A tryptophan in a loop is the most distinctive residue of this site on an SH3b domain-containing protein from the Bacillus cereus group. The starting design, a three-helix minibinder of 82 residues, laid its first helix against that ring. All structures and binding effects here were computed, and none was measured.

Target: MWTHKDITYKLGGTDHEDPLDYLKSHGVSESKFRTDVLKAYNGHSVTVEAKPQPSESVTEASGVAYIDGFNVNLRSGPSTSNVVIRQLEKGESYKVWGKLGNWLNLGGNQWIYHDSSYIRYNSGKDESIIGKRVESKVNSLNYYNRPTWNKSYAAGTVDTGLGFTIIDKISVNGSPQYKVKNSRGNVFYITASLYYVQVK

Starting binder: QMEEEEEDRFAEMLQQLAEMFFKAMEKLAEELKKAKAKGDKKGAEEILEELRKMLAFLKQYKSESDAMAIVYRELKKILAAQ

Folding the sequences together gives this model.
């Protein structure tokens, strides 16, 4: 059983606490509990540990490329010197697996050049959410006047189903927030964690 | 300036920890549902004990972090429904 004294140790000589270091240092943190927490965390947060692919030429990517032009060249590699395998037509869509500059890999030796005049590329990331609403999944969720996690800068709370319009996604000390606005245009910051919010 | 930066790092660390607990709580709640569905009373009680330990830990941090306070309230709801 944890006591309040077990929680009050300091981070790096300050008054702040690091419960994770405390759990690690004590071993008494009910080892099954700690193991189950870390297992659940690792099972959800780990996409890949260390990738031994230090290629500076091809970057992993995700999302969908939508063909919005006619006779779009599908090439065997990421340059115009690569042979055209076939042509793609307006209305087709393809999962994106990688990028090299403006070239999108559609899997294997299949590449298209991303020109926004005939390819609409949704990376499945931040840009698809700008202008959408973020709504709380929990009651009394804080939002902030500045990009911080410190509750001293909380501007208020939203209950389940309430929210804001997304205008940006940012990283705050290593964890994501949405920069948002209310209907009056006032700017706030709220967690981007899908445990606490959802995007509509 | 330096003291504010330390408080900001601590608050962010508590946010990360709260997200870890939220994930763990959802996982354990799902495993509890499965254990009950197949009549595994011993497995269900072991999961409930882990959730009770988690609740006791969260109670000590709910005044330090609103994200932690939220996990604490959600976990209380789960345990009260048992």
């Amino acid at each position: 059983m944890w006591t309040h004294k077990d929680i009050t140790y300091k981070l790096g000589g300050t008054d702040h606490e690091d419960p994770l270091d405390y759990l690690k240092s004590h071993g008494v943190s009910e080892s099954k509990f700690r193991t189950d927490v870390l297992k659940a965390y690792n099972g959800h947060s780990v996409t890949v540990e260390a990738k031994p692919q230090p290629s500076e030429s091809v970057t992993e990517a995700s999302g969908v490329a939508y063909i919005d032009g006619f006779n779009v060249n599908l090439r065997s590699g990421p340059s115009t010197s690569n042979v055209v395998i076939r042509q793609l037509e307006k209305g087709e869509s393809y999962k994106v697996w990688g990028k090299l500059g403006n070239w999108l890999n559609l899997g294997g030796n299949q590449w298209i050049y991303h020109d926004s005049s005939y390819i609409r590329y949704n990376s499945g990331k931040d840009e698809s959410i700008i202008g959408k609403r973020v709504e709380s999944k929990v009651n009394s969720l804080n939002y902030y006047n500045r990009p911080t996690w410190n509750k001293s800068y909380a501007a208020g709370t939203v209950d389940t189903g309430l929210g804001f319009t997304i205008i940006d996604k940012i990283s705050v000390n290593g964890s994501p927030q949405y920069k948002v606005k209310n209907s009056r245009g006032n700017v706030f910051y709220i967690t981007a964690s899908l445990y606490y919010v959802q995007v509509k | 300036q330096m003291e504010e930066e330390e408080e900001d790092r601590f608050a962010e660390m508590l946010q990360q920890l709260a997200e870890m607990f939220f994930k763990a709580m959802e996982k354990l709640a799902e495993e509890l549902k499965k254990a009950k569905a197949k009549g595994d009373k011993k497995g269900a009680e072991e999961i409930l004990e882990e959730l009770r330990k988690m609740l006791a830990f969260l109670k000590q941090y709910k005044s330090e972090s609103d994200a932690m306070a939220i996990v604490y309230r959600e976990l209380k709801k789960i345990l009260a429904a048992q």

The tryptophan is the target's Trp149. Residues below belong to the binder unless assigned to the target, and the reference is the best design at the time.

## Round 1: Asp8, Met20, Glu50

In the starting design, p.Asp8Ser/p.Met20His/p.Glu50Arg seemed strongly unfavorable to predicted binding. Asp8 had hydrogen-bonded to target Thr148, Met20 had grazed target Val37, and Glu50 had no steady partner. The variant could not be placed reliably, and no single mutation can be blamed.

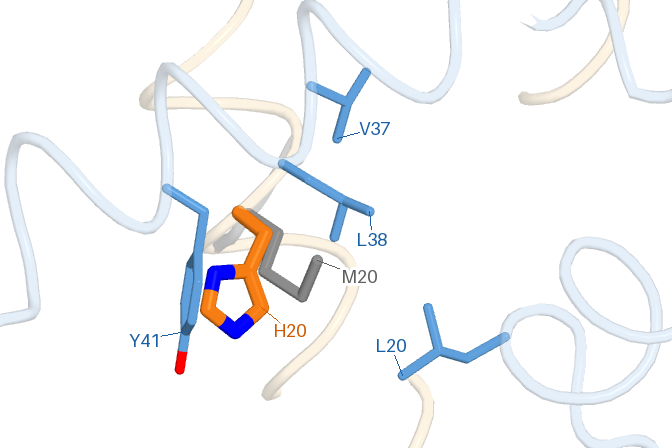
Overlay of p.Met20His on the earlier pose near target Val37 and Tyr41, with the old side chain gray, the new orange and target residues blue. Here and below, any dashes link polar atoms that lie close in one sampled model; a bond that most other predictions lack is treated as absent in the text.

## Round 2: Asp8, Phe10, Ala18

Under p.Asp8Glu/p.Phe10Glu/p.Ala18Lys, predicted affinity fell sharply, and no convincing complex emerged. Phe10 had made no lasting contact, while Ala18 had just reached target Tyr196. A long, charged lysine may fit badly there, though lengthening Asp8 or charging position 10 could also have contributed.

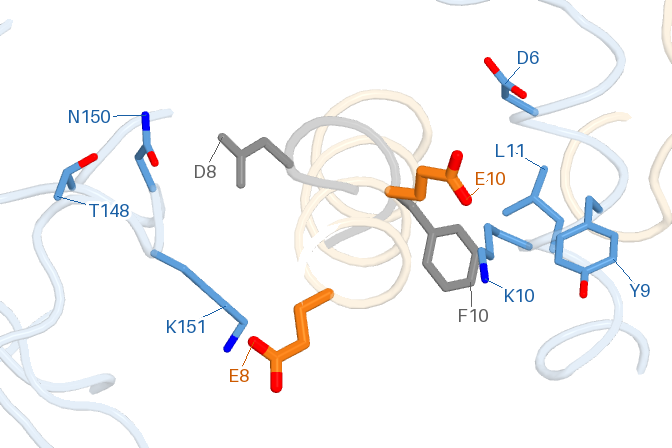
The p.Asp8Glu/p.Phe10Glu sites with target Lys10, Leu11 and Thr148.

## Round 3: Glu12

The affinity of p.Glu12Gly was estimated to be far higher than the start's, making it the reference. Glu12 had lain against target Trp149, Asn173 and Ser175, hydrogen-bonding to the serine. Glycine kept only glancing contacts, but the binder shifted: the Asp8 backbone bonded to target Asn173, while Gln16 bonded to that residue's backbone and met target Gly174. Removing the side chain probably let the helix settle against this loop.

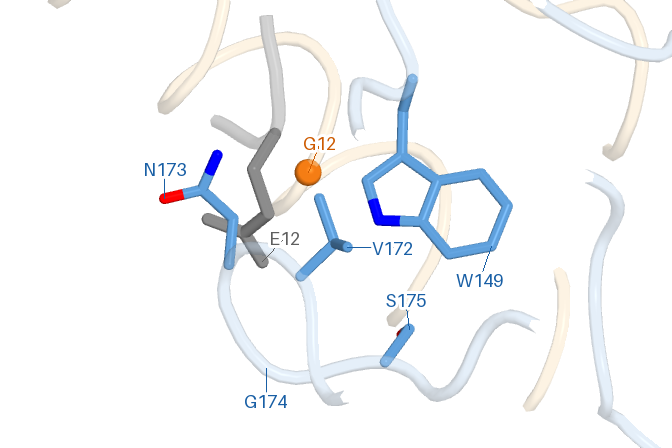
The p.Glu12Gly site beside target Trp149, Asn173 and Ser175.

## Round 4: Phe22

With p.Phe22Arg, binding was expected to decrease greatly. Phe22, in the first helix, had rested on target Tyr195 and Tyr196, whereas the variant had no dependable pose. A flexible, charged chain apparently could not replace a hydrophobic ring against these tyrosines.

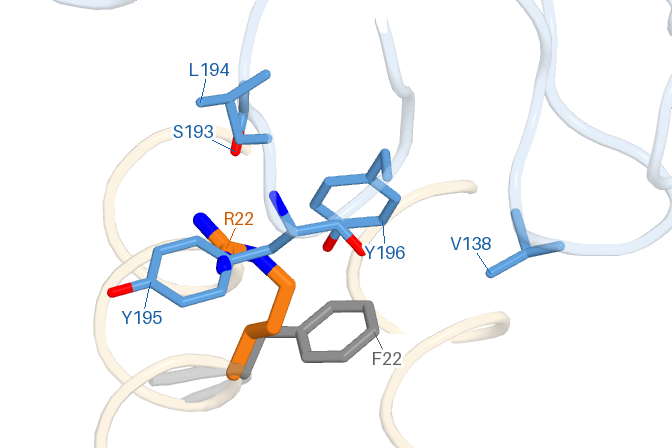
Overlay of p.Phe22Arg on the earlier pose, with target Tyr195 and Tyr196.

## Round 5: Gln15, Ala67

The predicted effect of p.Gln15Met/p.Ala67Val was favorable, and both mutations joined Gly12 in the reference. Met15 kept glutamine's contact with target Trp149 and also reached target Tyr196. In the third helix, Val67 retained alanine's packing and backbone hydrogen bond to that tyrosine. The pose adjusted, separating Gln16 from target Gly174 but bonding Glu19 to target Ser193 and Asp66 to target Tyr144. More nonpolar surface plausibly suited this aromatic patch, though the credit cannot be divided.

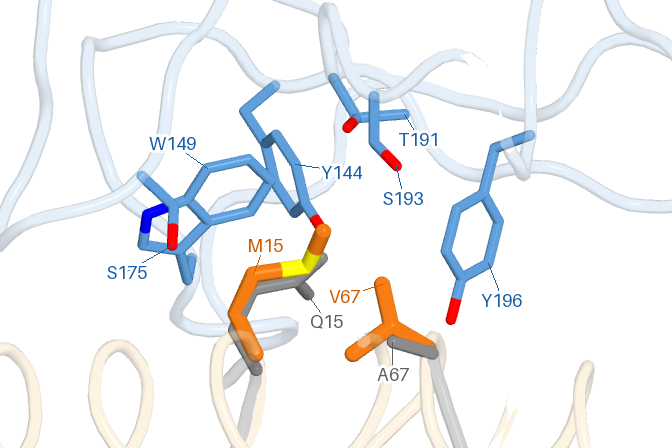
The p.Gln15Met/p.Ala67Val sites near target Trp149 and Tyr196, with the old binder superposed on the new pose.

## Round 6: Phe22

In the model, p.Phe22Val seemed highly unfavorable to binding. Valine touched target Tyr195 but, unlike phenylalanine, missed target Tyr196. As the binder moved, Met15 also lost that ring, and Glu19 lost its bond to target Ser193. Hydrophobicity without reach appeared insufficient.

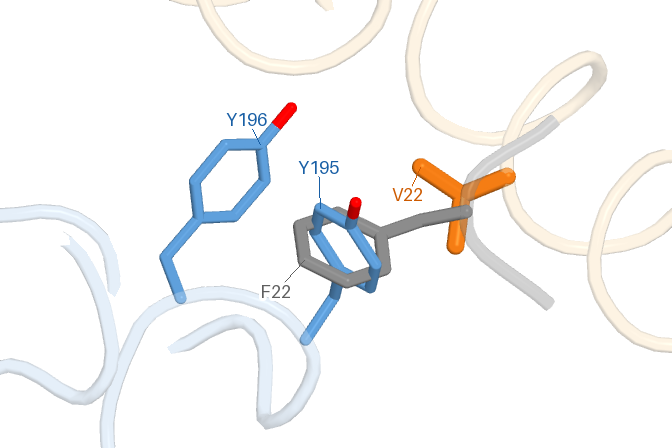
The p.Phe22Val site with target Tyr195 and Tyr196.

## Round 7: Ala18

Under p.Ala18Leu, computed affinity dropped steeply. Alanine had only brushed target Tyr196, yet leucine left no trustworthy pose. Position 18, one turn from Phe22, probably has little room, which would also fit the lysine in round 2.

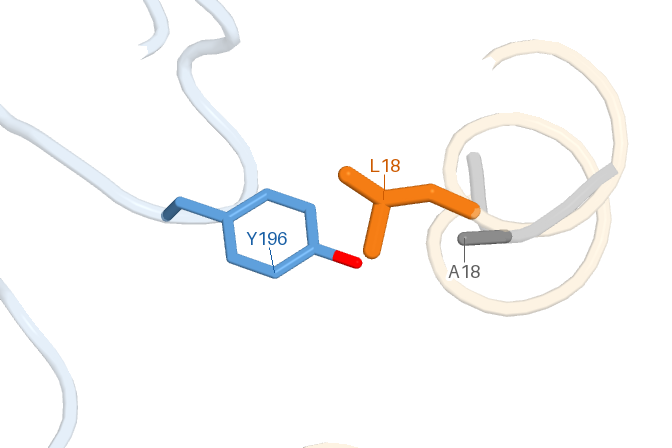
Overlay of p.Ala18Leu on the earlier pose, beside target Tyr196.

## Round 8: Gln16, Lys23, Glu74

The affinity of p.Gln16Ser/p.Lys23Thr/p.Glu74Arg was estimated to be lower than the reference's. Ser16 bonded to target Ser175 instead of the target's Asn173 backbone, Thr23 replaced packing against target Tyr195 with a hydrogen bond, and Arg74 lost a faint contact with target Val138. The new bonds apparently did not repay what was given up.

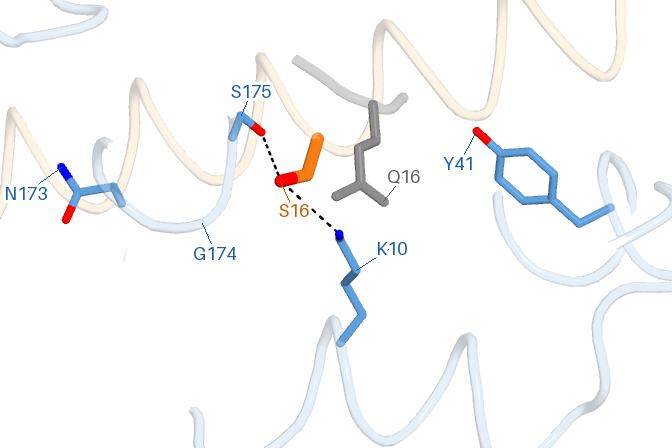
The p.Gln16Ser site with target Asn173, Gly174 and Ser175.

## Round 9: Phe22, Lys23

With p.Phe22Val/p.Lys23Val, binding was expected to weaken greatly. Val22 again missed target Tyr196, while position 23 moved from target Tyr195 to target Tyr41. Val22 alone had already been very costly, and the second valine offered no rescue.

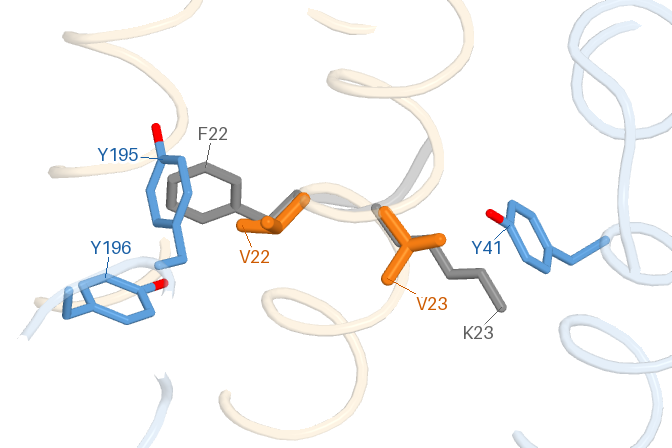
The p.Phe22Val/p.Lys23Val sites near target Tyr41, Tyr195 and Tyr196, with the old binder superposed on the new pose.

## Round 10: Phe10, Lys23, Lys59

For p.Phe10Arg/p.Lys23Phe/p.Lys59Ala, the computed effect on binding was favorable, and all three were carried forward. Phe10 had by now lain against target Val37; in the shifted pose, Arg10 hydrogen-bonded to the backbone of target Lys10 and leaned on target Leu11. Position 23 left target Tyr195 for target Lys32, whose aliphatic stem can accommodate a ring. Position 59, in the second helix, had no steady contact before or after. Either new interaction could explain the gain.

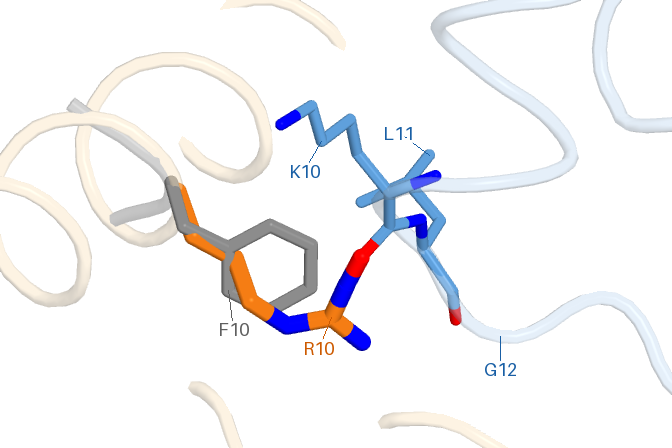
The p.Phe10Arg site near target Lys10 and Leu11, with the old binder superposed on the new pose.

## Round 11: Gln16, Met20, Ser63

Placed in this reference, p.Gln16Tyr/p.Met20Val/p.Ser63Asp seemed inconsequential for predicted binding and was not kept. Tyr16 traded the bond to target Asn173 for contact with target Tyr41. Val20 gave up methionine's packing against target Leu23 and Phe33, merely skimming target Val37. Asp63 preserved the backbone bond to target Lys151. Gains and losses may have cancelled.

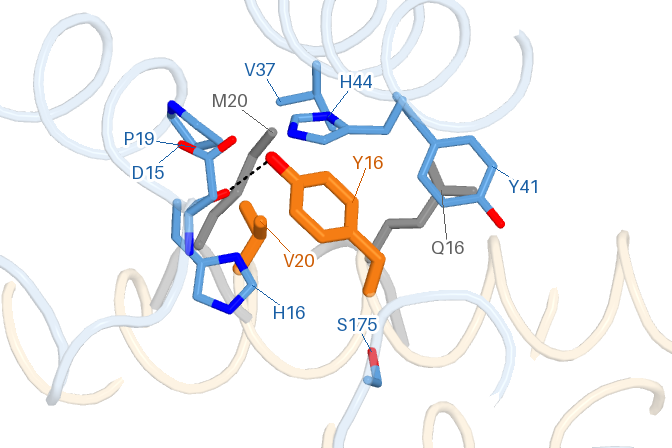
The p.Gln16Tyr/p.Met20Val sites with target Val37 and Tyr41.

## Round 12: Ala18, Phe22

Under p.Ala18Glu/p.Phe22Glu, modelled affinity plunged, and the binder's placement became uncertain. Both positions had faced target Tyr196, with Phe22 also covering target Tyr195. Carboxylates would probably pay heavily for shedding water against those rings.

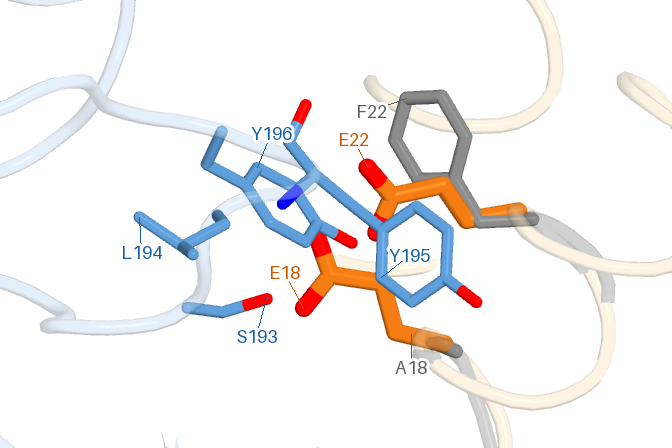
Overlay of p.Ala18Glu/p.Phe22Glu on the earlier pose, with target Tyr195 and Tyr196.

## Round 13: Val67

The estimated affinity of p.Val67Tyr was below the reference's. Tyrosine kept valine's interactions with target Tyr196 and added target Leu141, Tyr144 and Trp149, hydrogen-bonding to that Tyr144. Nearby, Asp66 gained a salt bridge to target Lys151 but lost its bond to target Tyr144, and Ser63 lost its backbone bond to the lysine. The large ring may have disturbed its neighbors more than its extra contacts were worth.

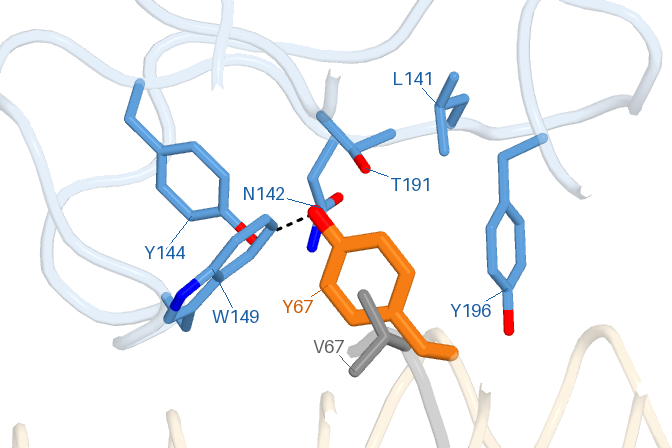
The p.Val67Tyr site among target Leu141, Tyr144, Trp149 and Tyr196.

## Round 14: Met13, Arg73

With p.Met13Trp/p.Arg73Asp, binding was expected to stay about level, so the reference stood. Met13 had nestled against target Trp2, Ile7 and Leu11, and Arg73 had bonded to the backbone of target Asn139. Neither replacement held a steady contact, so the contacts do not explain this tolerance.

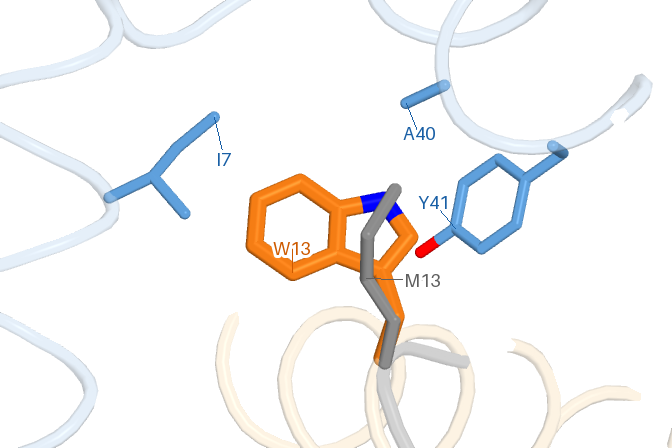
The p.Met13Trp site near target Ile7 and Tyr41, with the old binder superposed on the new pose.

## Round 15: Glu4, Met15, Glu50

The predicted effect of p.Glu4Leu/p.Met15Val/p.Glu50Tyr was unfavorable. Leu4 forfeited a salt bridge to target Arg146 and a hydrogen bond to target Tyr153. The shorter Val15 kept target Trp149 but lost target Tyr196. In the second helix, Tyr50 exchanged bonds to target Tyr22 and His26 for contact with target Pro19. Any of these losses could have mattered.

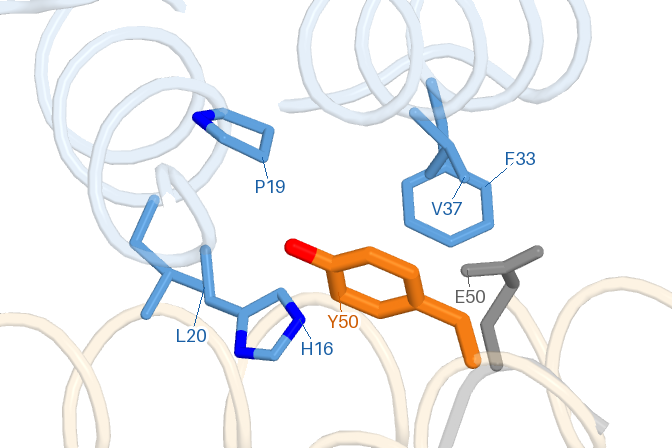
The p.Glu50Tyr site near target Pro19, with the old binder superposed on the new pose.

## Round 16: Arg10, Met20, Arg73

In the model, p.Arg10Ala/p.Met20Leu/p.Arg73Pro seemed severely unfavorable to binding. Both arginines' bonds to the target backbone disappeared, and Leu20 kept target Phe33 while swapping target Leu23 for target Val37. Since losing Arg73 had been tolerated in round 14, proline distorting the third helix or the removal of Arg10 is a likelier cause, though neither was isolated.

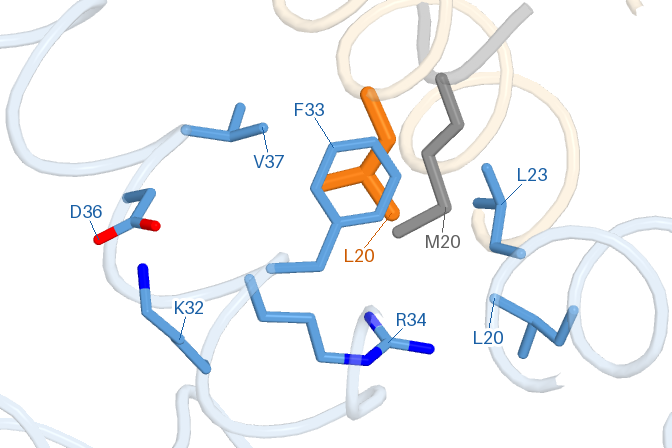
The p.Met20Leu site with target Leu23, Phe33 and Val37.

## Round 17: Leu17, Phe23

Under p.Leu17Ser/p.Phe23Asp, predicted affinity held roughly steady, leaving the reference unchanged. Ser17 touched target Pro19 as leucine had. Asp23 left target Lys32 to lie against and hydrogen-bond with target Tyr195, suggesting that this position can use different partners.

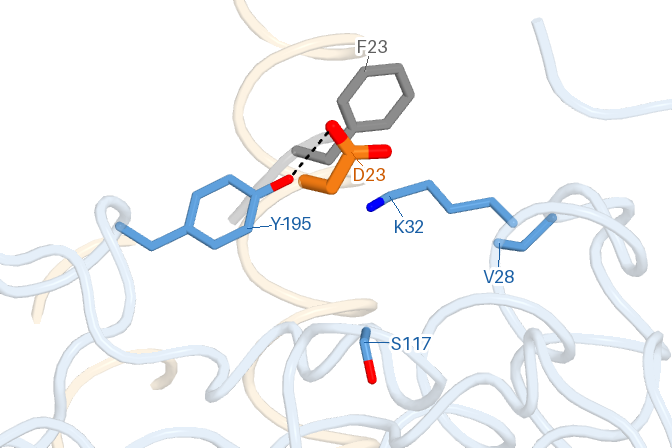
The p.Phe23Asp site with target Lys32 and Tyr195.

## What the target wants

The best design came from round 10 and was predicted to bind far better than the start, with a confidently modelled interface. It carried p.Phe10Arg/p.Glu12Gly/p.Gln15Met/p.Lys23Phe/p.Lys59Ala/p.Ala67Val.

Final binder: QMEEEEEDRRAGMLMQLAEMFFFAMEKLAEELKKAKAKGDKKGAEEILEELRKMLAFLAQYKSESDVMAIVYRELKKILAAQ

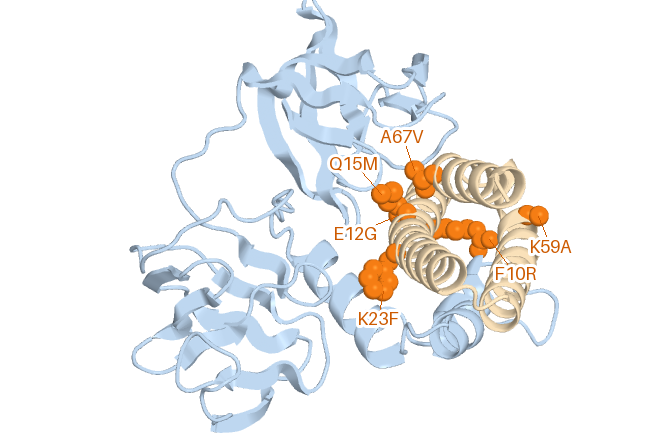
The final complex, with the target pale blue, the binder pale orange and side chains differing from the start as orange spheres.

The predictions favor a snug, largely nonpolar fit against the target's Trp149, Tyr195 and Tyr196. Single mutations give the clearest guidance: phenylalanine at binder position 22 to span both tyrosines, a small alanine at 18, glycine at 12 beside the target's Asn173 loop, and valine rather than tyrosine at 67.

Combined mutations lend less direct support to a long hydrophobic chain at 15, arginine at 10 and an acid at 4 facing target Arg146. Positions 13, 17 and 23 look more permissive. The predictions argue against charge or a short side chain at 22, bulk at 18 or 67, and probably proline within the third helix.